# Substitutions in a minibinder against a chalcone isomerase domain protein

The binder covers a mostly helical surface on a chalcone isomerase domain-containing protein from Rhodobacterales. Leucine, methionine, tyrosine, alanine and glycine make up much of this patch, with several acidic side chains around them.

Target sequence: MMMRLGLTMAVLAAGAAGAQVTNLEAPGNLAATVDPGCVTMAGADVRLSPPDLGLGVRACVGQGDWDAAADLYALMLLRATFDIKRVEDASAHQAGDILSMQVTETLSETELAKLGEALAKFADPAGAQKKAFCLAVTAAGVPQHDPAWMIQHGMGAFLGSEGDGLVKGFDAESAWALILRQDMSCG

Starting binder sequence: FKETVFKLIKKAFGLTDEEAQELIDSHDKKGLFFIFVHAIRSGDKSKEFLQEYIDLYNAWKASN

The 64-residue binder meets the target mainly through its third and fourth helices. All structures and changes in binding described here come from computation, and none has been checked by experiment. Each mutant is compared with the working design, the best so far, and its substitutions are carried forward only where stated.

## Thr4 to Leu and Phe36 to Trp

With Thr4 to Leu and Phe36 to Trp in the binder, predicted affinity falls. Leu4, in helix 1, still touches target Glu117 but cannot make threonine's hydrogen bond. Trp36, in helix 3, keeps target Gly116 and Ala120 and adds Leu119, while binder Ser42 loses part of its hold on target Asp183. Either the missing hydrogen bond or the larger ring could be responsible.

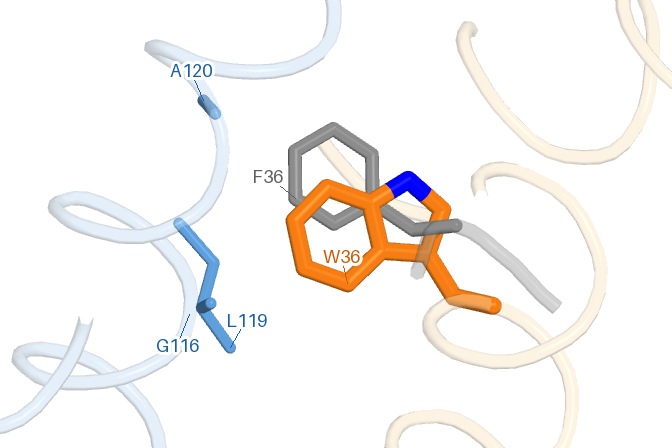
Phe36 to Trp beside target Gly116, Leu119 and Ala120, with the old side chain gray, the new one orange and target residues blue. Dashes in these pictures mark polar contacts in a single prediction; a bond that most other predictions lack is treated as absent in the text.

## Phe33 to Leu

Changing binder Phe33 to Leu lowers predicted affinity. The ring reaches from helix 3 to target Tyr73, Thr104, Leu112, Leu115, Gly116 and Leu119, whereas leucine reaches only Thr104. Leucine is also hydrophobic, so this pocket probably depends on the ring's size and shape.

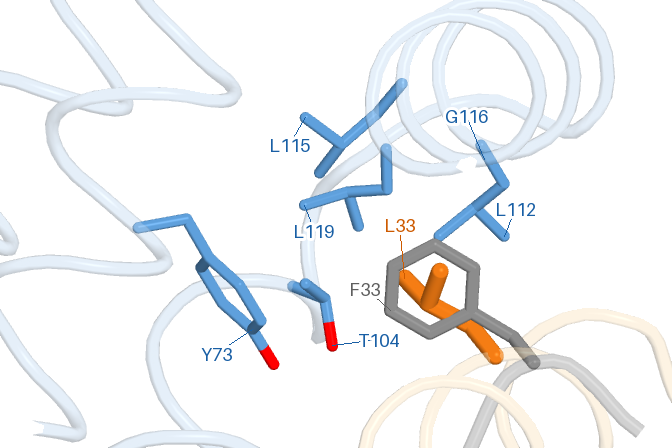
Phe33 to Leu among target Tyr73, Thr104, Leu112, Leu115 and Leu119.

## Phe1 to Met, Ser42 to Thr and Tyr57 to Glu

Together, Phe1 to Met, Ser42 to Thr and Tyr57 to Glu make the modelled interaction much weaker. Beforehand, Phe1 rests on target Ala113 and Gly116, Ser42 hydrogen-bonds to target Asp183 and Ser185, and Tyr57 covers target Met101. The mutant cannot be placed reliably. A carboxylate beside methionine is a plausible cost, but that substitution is not isolated.

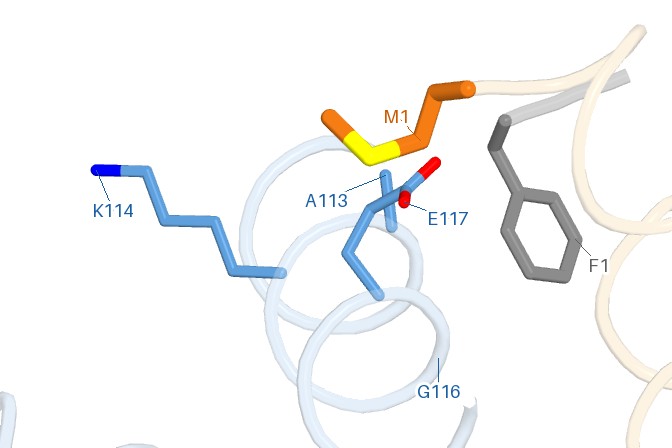
Phe1 to Met, overlaid on the working design's pose, near target Ala113 and Gly116.

## Phe1 to Asp, Thr4 to Arg and Phe33 to Val

Predicted affinity falls sharply with Phe1 to Asp, Thr4 to Arg and Phe33 to Val. No dependable binding geometry emerges. Valine probably underfills the pocket that binder Phe33 occupies, and the new charges near target Ala113 and Glu117 may also matter.

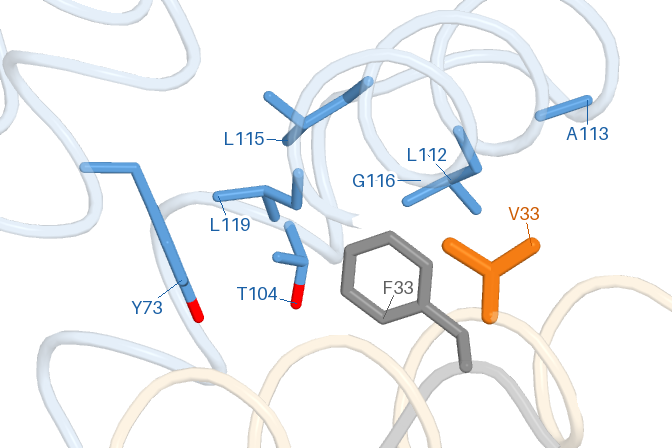
Phe33 to Val among target Tyr73, Thr104, Leu112 and Leu119.

## Val37 to Met and His38 to Ala

Combining Val37 to Met with His38 to Ala in binder helix 3 is expected to hurt. Methionine keeps valine's contact with target Tyr73 and adds Leu119, but alanine gives up histidine's hydrogen bond to target Asp97. Binder Ser42 also loosens from target Asp183. The polar losses may outweigh the added packing.

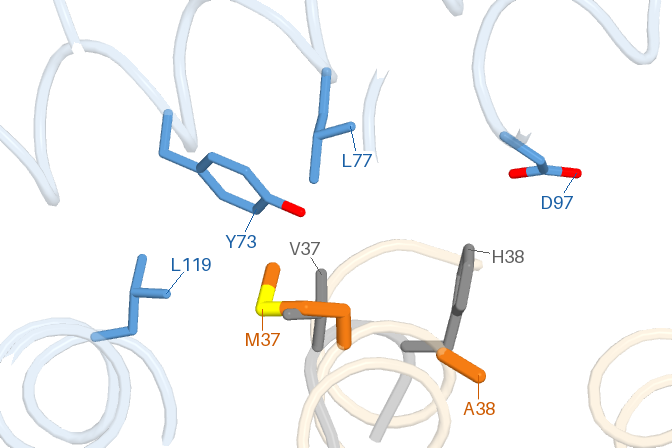
Val37 to Met and His38 to Ala near target Tyr73, Asp97 and Leu119.

## Ile40 to Val and Tyr53 to Phe

Predicted affinity is lower with Ile40 to Val and Tyr53 to Phe. In the working design, Ile40 lies against target Leu119 and Tyr53 grazes target Asp97. The mutant's placement is uncertain, so contacts cannot show whether the shorter side chain or the missing hydroxyl matters more.

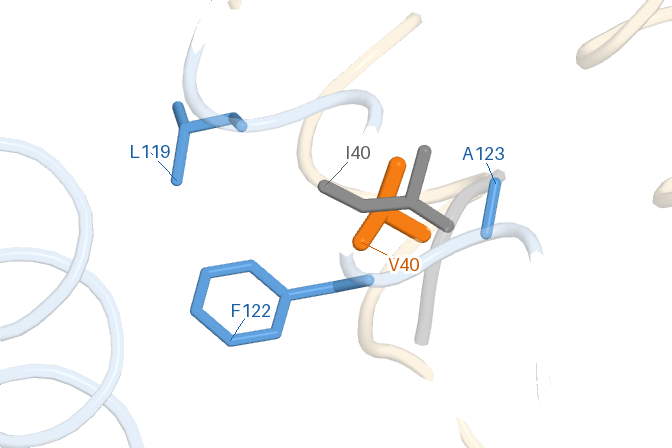
Ile40 to Val near target Leu119, Phe122 and Ala123.

## Asn64 to Arg

With Asn64 to Arg at the binder's C-terminus, predicted affinity rises. Asparagine has no lasting partner, whereas the longer, positively charged arginine forms a salt bridge with target Glu105, the likely source of the gain. This mutant becomes the working design.

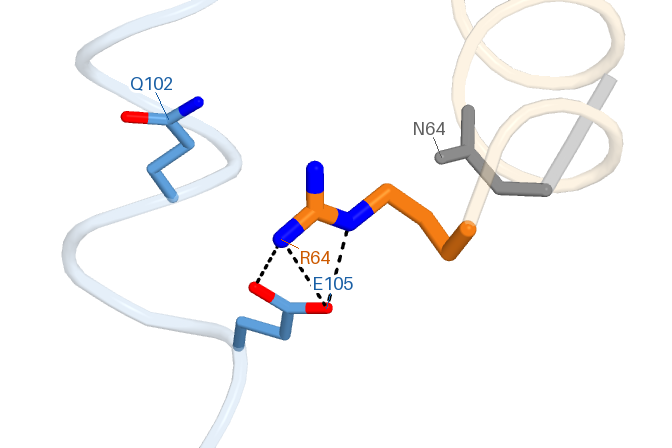
Asn64 to Arg near target Gln102 and Glu105.

## Val37 to Tyr and Arg64 to Trp

Val37 to Tyr with Arg64 to Trp greatly decreases predicted affinity. The modelled complex is too uncertain to supply new contacts. Tryptophan cannot keep the salt bridge to target Glu105, and tyrosine may be too bulky for valine's place beside target Tyr73.

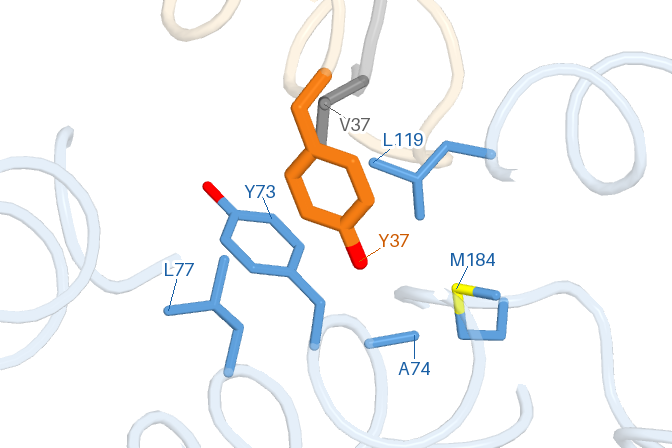
Val37 to Tyr near target Tyr73, Ala74, Leu77 and Leu119.

## Leu8 to Val and Phe36 to Leu

The modelled interaction gets stronger with Leu8 to Val and Phe36 to Leu. Val8 keeps the contact with target Ala123, and Leu36 stays on target Gly116 and Ala120 while leaving Leu119. The binder shifts, trading some contacts for others: its Ile40 now meets target Phe122 and its Tyr53 meets target Met101. Smaller hydrophobic side chains may let the helices settle together more comfortably. Both substitutions are kept.

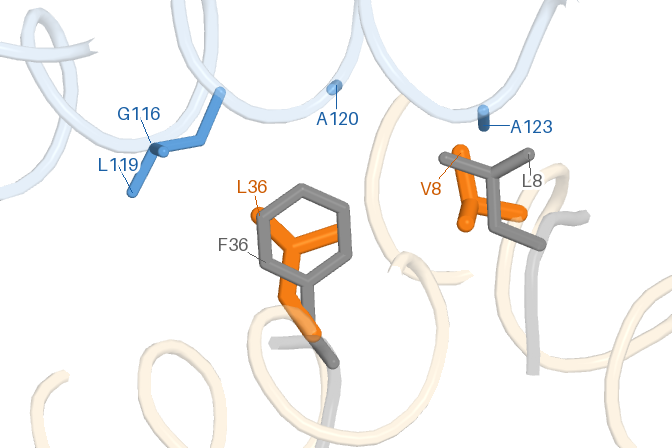
Phe36 to Leu and Leu8 to Val near target Gly116, Leu119, Ala120 and Ala123.

## Lys29 to Ile

Lys29 to Ile in binder helix 3 leaves predicted affinity about the same. Isoleucine loses the salt bridge to target Glu109 but still touches that residue and adds Leu112, so packing may compensate for the lost charge pair. Lys29 stays.

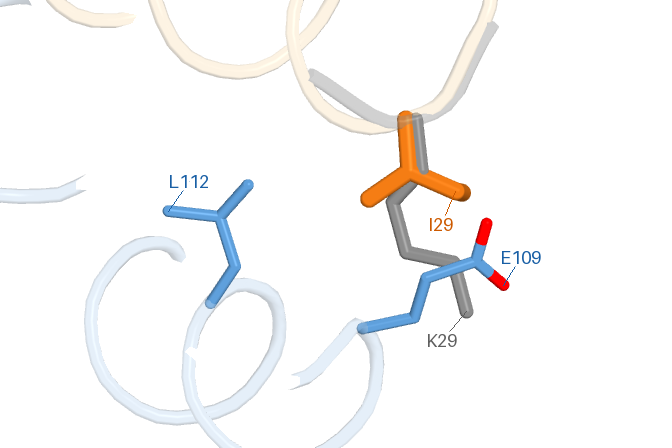
Lys29 to Ile beside target Glu109 and Leu112.

## Phe49 to Tyr and Tyr53 to Lys

Phe49 to Tyr and Tyr53 to Lys, both in binder helix 4, increase predicted affinity. Position 49 goes from brushing target Arg4 to having no stable contact. Position 53 exchanges packing against target Met101 for a salt bridge with Asp97, and the binder shifts so that its Val37 reaches target Leu77. The bridge is a plausible contributor, though it is not tested alone. Both substitutions join the working design.

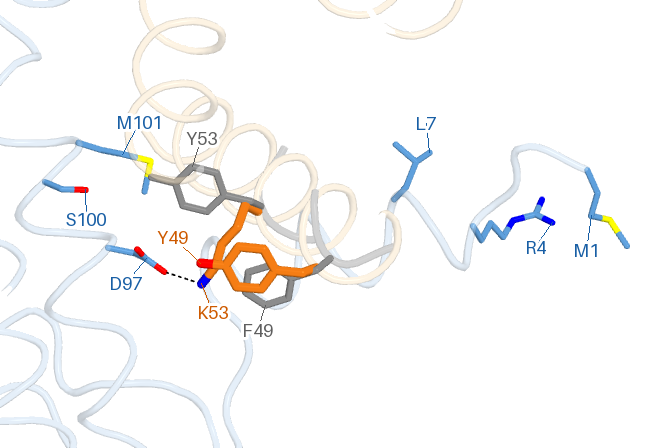
Tyr53 to Lys and Phe49 to Tyr near target Arg4, Asp97 and Met101.

## Lys30 to Arg and Tyr57 to Trp

Predicted affinity hardly moves with Lys30 to Arg and Tyr57 to Trp. Arginine hydrogen-bonds to the target backbone at Thr104 and Leu107 instead of Glu105, and tryptophan covers target Met101 as tyrosine does. Each seems to do its predecessor's job, and neither is kept.

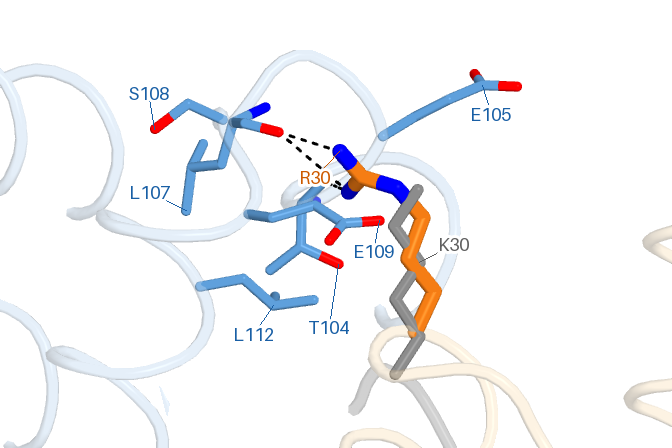
Lys30 to Arg near target Thr104, Glu105, Leu107 and Leu112.

## Leu36 to Asn

Changing binder Leu36 to Asn makes predicted affinity much lower. Leucine sits against target Gly116 and Ala120, which asparagine scarcely reaches, and binder Val37 loses target Leu77. This flat, nonpolar patch probably offers an amide little in return for shedding its water.

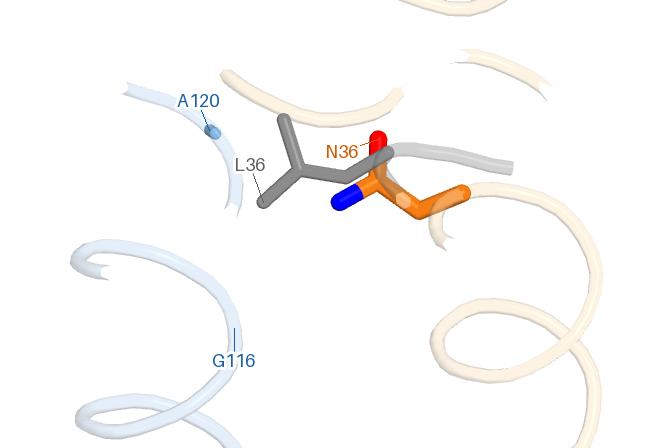
Leu36 to Asn opposite target Gly116 and Ala120.

## Val37 to Ala

With binder Val37 to Ala, the modelled interaction is essentially unchanged. Alanine keeps target Tyr73 and loses Leu77, suggesting that a methyl group is enough here. The working design stays as it is.

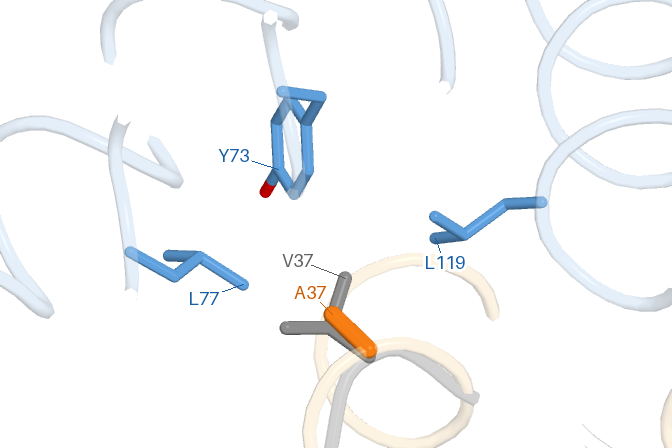
Val37 to Ala near target Tyr73, Leu77 and Leu119.

## Gly43 to Asn and Leu56 to Arg

Gly43 to Asn with Leu56 to Arg has little effect on predicted affinity. Asn43, in a binder loop, only skims target Gln182 and Asp183. Arg56 preserves leucine's packing against target Gln94 and Asp97 and adds a salt bridge to Asp97. That carboxylate already pairs with binder His38 and Lys53, so another partner may add little. Neither substitution is retained.

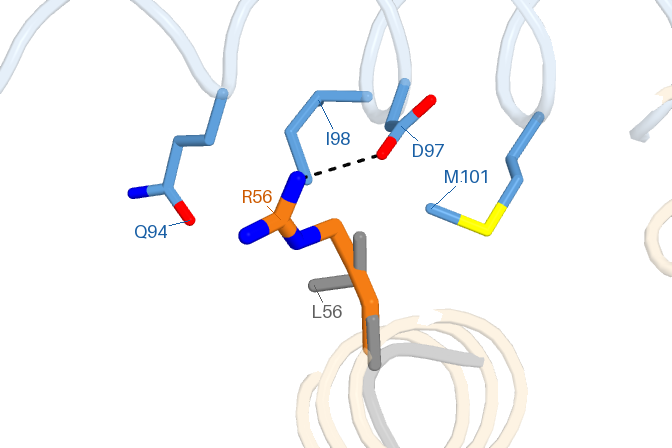
Leu56 to Arg near target Gln94 and Asp97.

## Arg41 to Gln and Lys53 to Asp

Predicted affinity decreases with Arg41 to Gln and Lys53 to Asp. Binder Arg41 lies along target Leu77, hydrogen-bonds to Thr81 and pairs with Asp183, while glutamine makes only glancing contact. Asp53 loses the bridge to target Asp97 and may repel it. The binder also shifts, breaking the hydrogen bond from its His38 to that same aspartate.

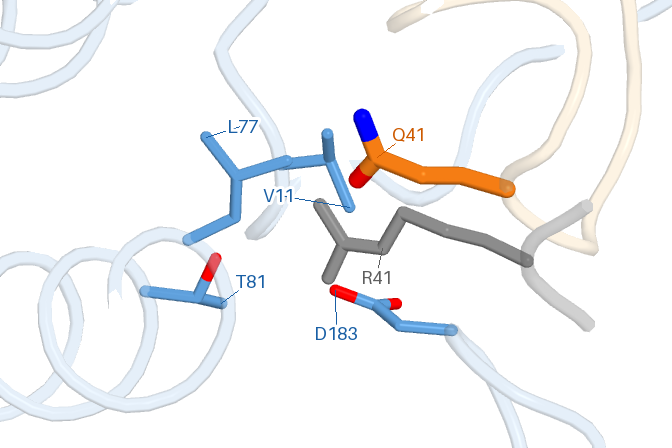
Arg41 to Gln near target Leu77, Thr81 and Asp183.

## His27 to Leu, Val37 to Ala and Arg41 to Thr

The combination of His27 to Leu, Val37 to Ala and Arg41 to Thr is expected to help. Loop position 27 has no persistent target contact before or after, and Ala37 again keeps only target Tyr73. Thr41 gives up arginine's polar contacts and nestles against target Ala74 and Leu77. Binder Ser42 lets go of target Asp183 and Ser185, while the backbone of binder Gly43 gains a hydrogen bond to Asp183. Ala37 alone is neutral, so the gain presumably involves the other substitutions or their combination. All three are carried forward.

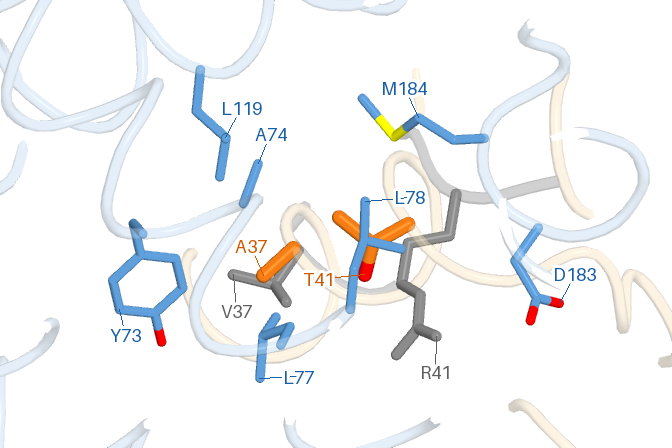
Arg41 to Thr and Val37 to Ala near target Tyr73, Ala74, Leu77 and Asp183.

## Phe1 to Ile and Ala59 to Phe

Predicted affinity holds level with Phe1 to Ile and Ala59 to Phe. Ile1 touches target Ala113 and Glu117 but loses Gly116 and a backbone hydrogen bond to Glu117, from which binder Thr4 also detaches. In helix 4, Phe59 meets target Gln20, where alanine only grazes Ala19 and Val21. Gains and losses may cancel, and neither substitution is kept.

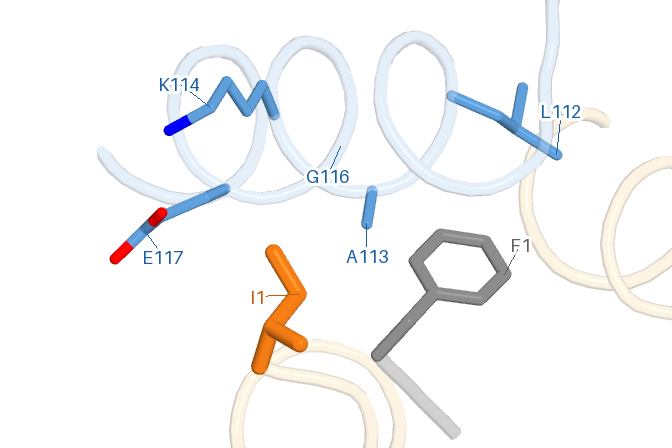
Phe1 to Ile near target Ala113, Gly116 and Glu117.

## What this target wants from a binder

The best design carries Leu8 to Val, His27 to Leu, Phe36 to Leu, Val37 to Ala, Arg41 to Thr, Phe49 to Tyr, Tyr53 to Lys and Asn64 to Arg. Its predicted affinity is far higher than the starting binder's, and its interface is modelled with confidence.

Final binder sequence: FKETVFKVIKKAFGLTDEEAQELIDSLDKKGLFFILAHAITSGDKSKEYLQEKIDLYNAWKASR

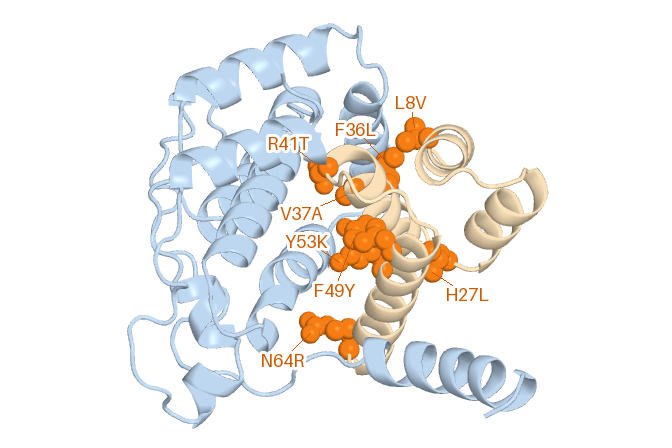
The final complex, with the target pale blue, the binder pale orange and side chains that differ from the start as orange spheres.

The predictions favor a hydrophobic face on binder helix 3. Single substitutions give the clearest guidance: an aromatic ring at position 33 for the pocket around target Tyr73 and Leu115, and a nonpolar side chain at 36 opposite target Gly116. Combined substitutions suggest that leucine is a suitable size at 36 and that compact residues suit 37 and 41. Binder Phe34, Tyr57 and Trp60 cover target Met101, although Phe34 and Trp60 are never varied.

Around this core, the predictions favor positive charges that reach target carboxylates, as Arg64 does with Glu105 and Lys53 with Asp97, alongside the hydrogen bonds from binder Thr4 and His38. Salt bridges do not always pay: the one at binder position 29 is replaceable, and an extra one at 56 brings no evident gain.

The substitutions to avoid are a smaller aliphatic residue at binder position 33 and a polar one at 36. With less certainty, because they appear only in combinations, the predictions also disfavor very bulky residues at 36 or 37 and acidic residues at 53 or 57.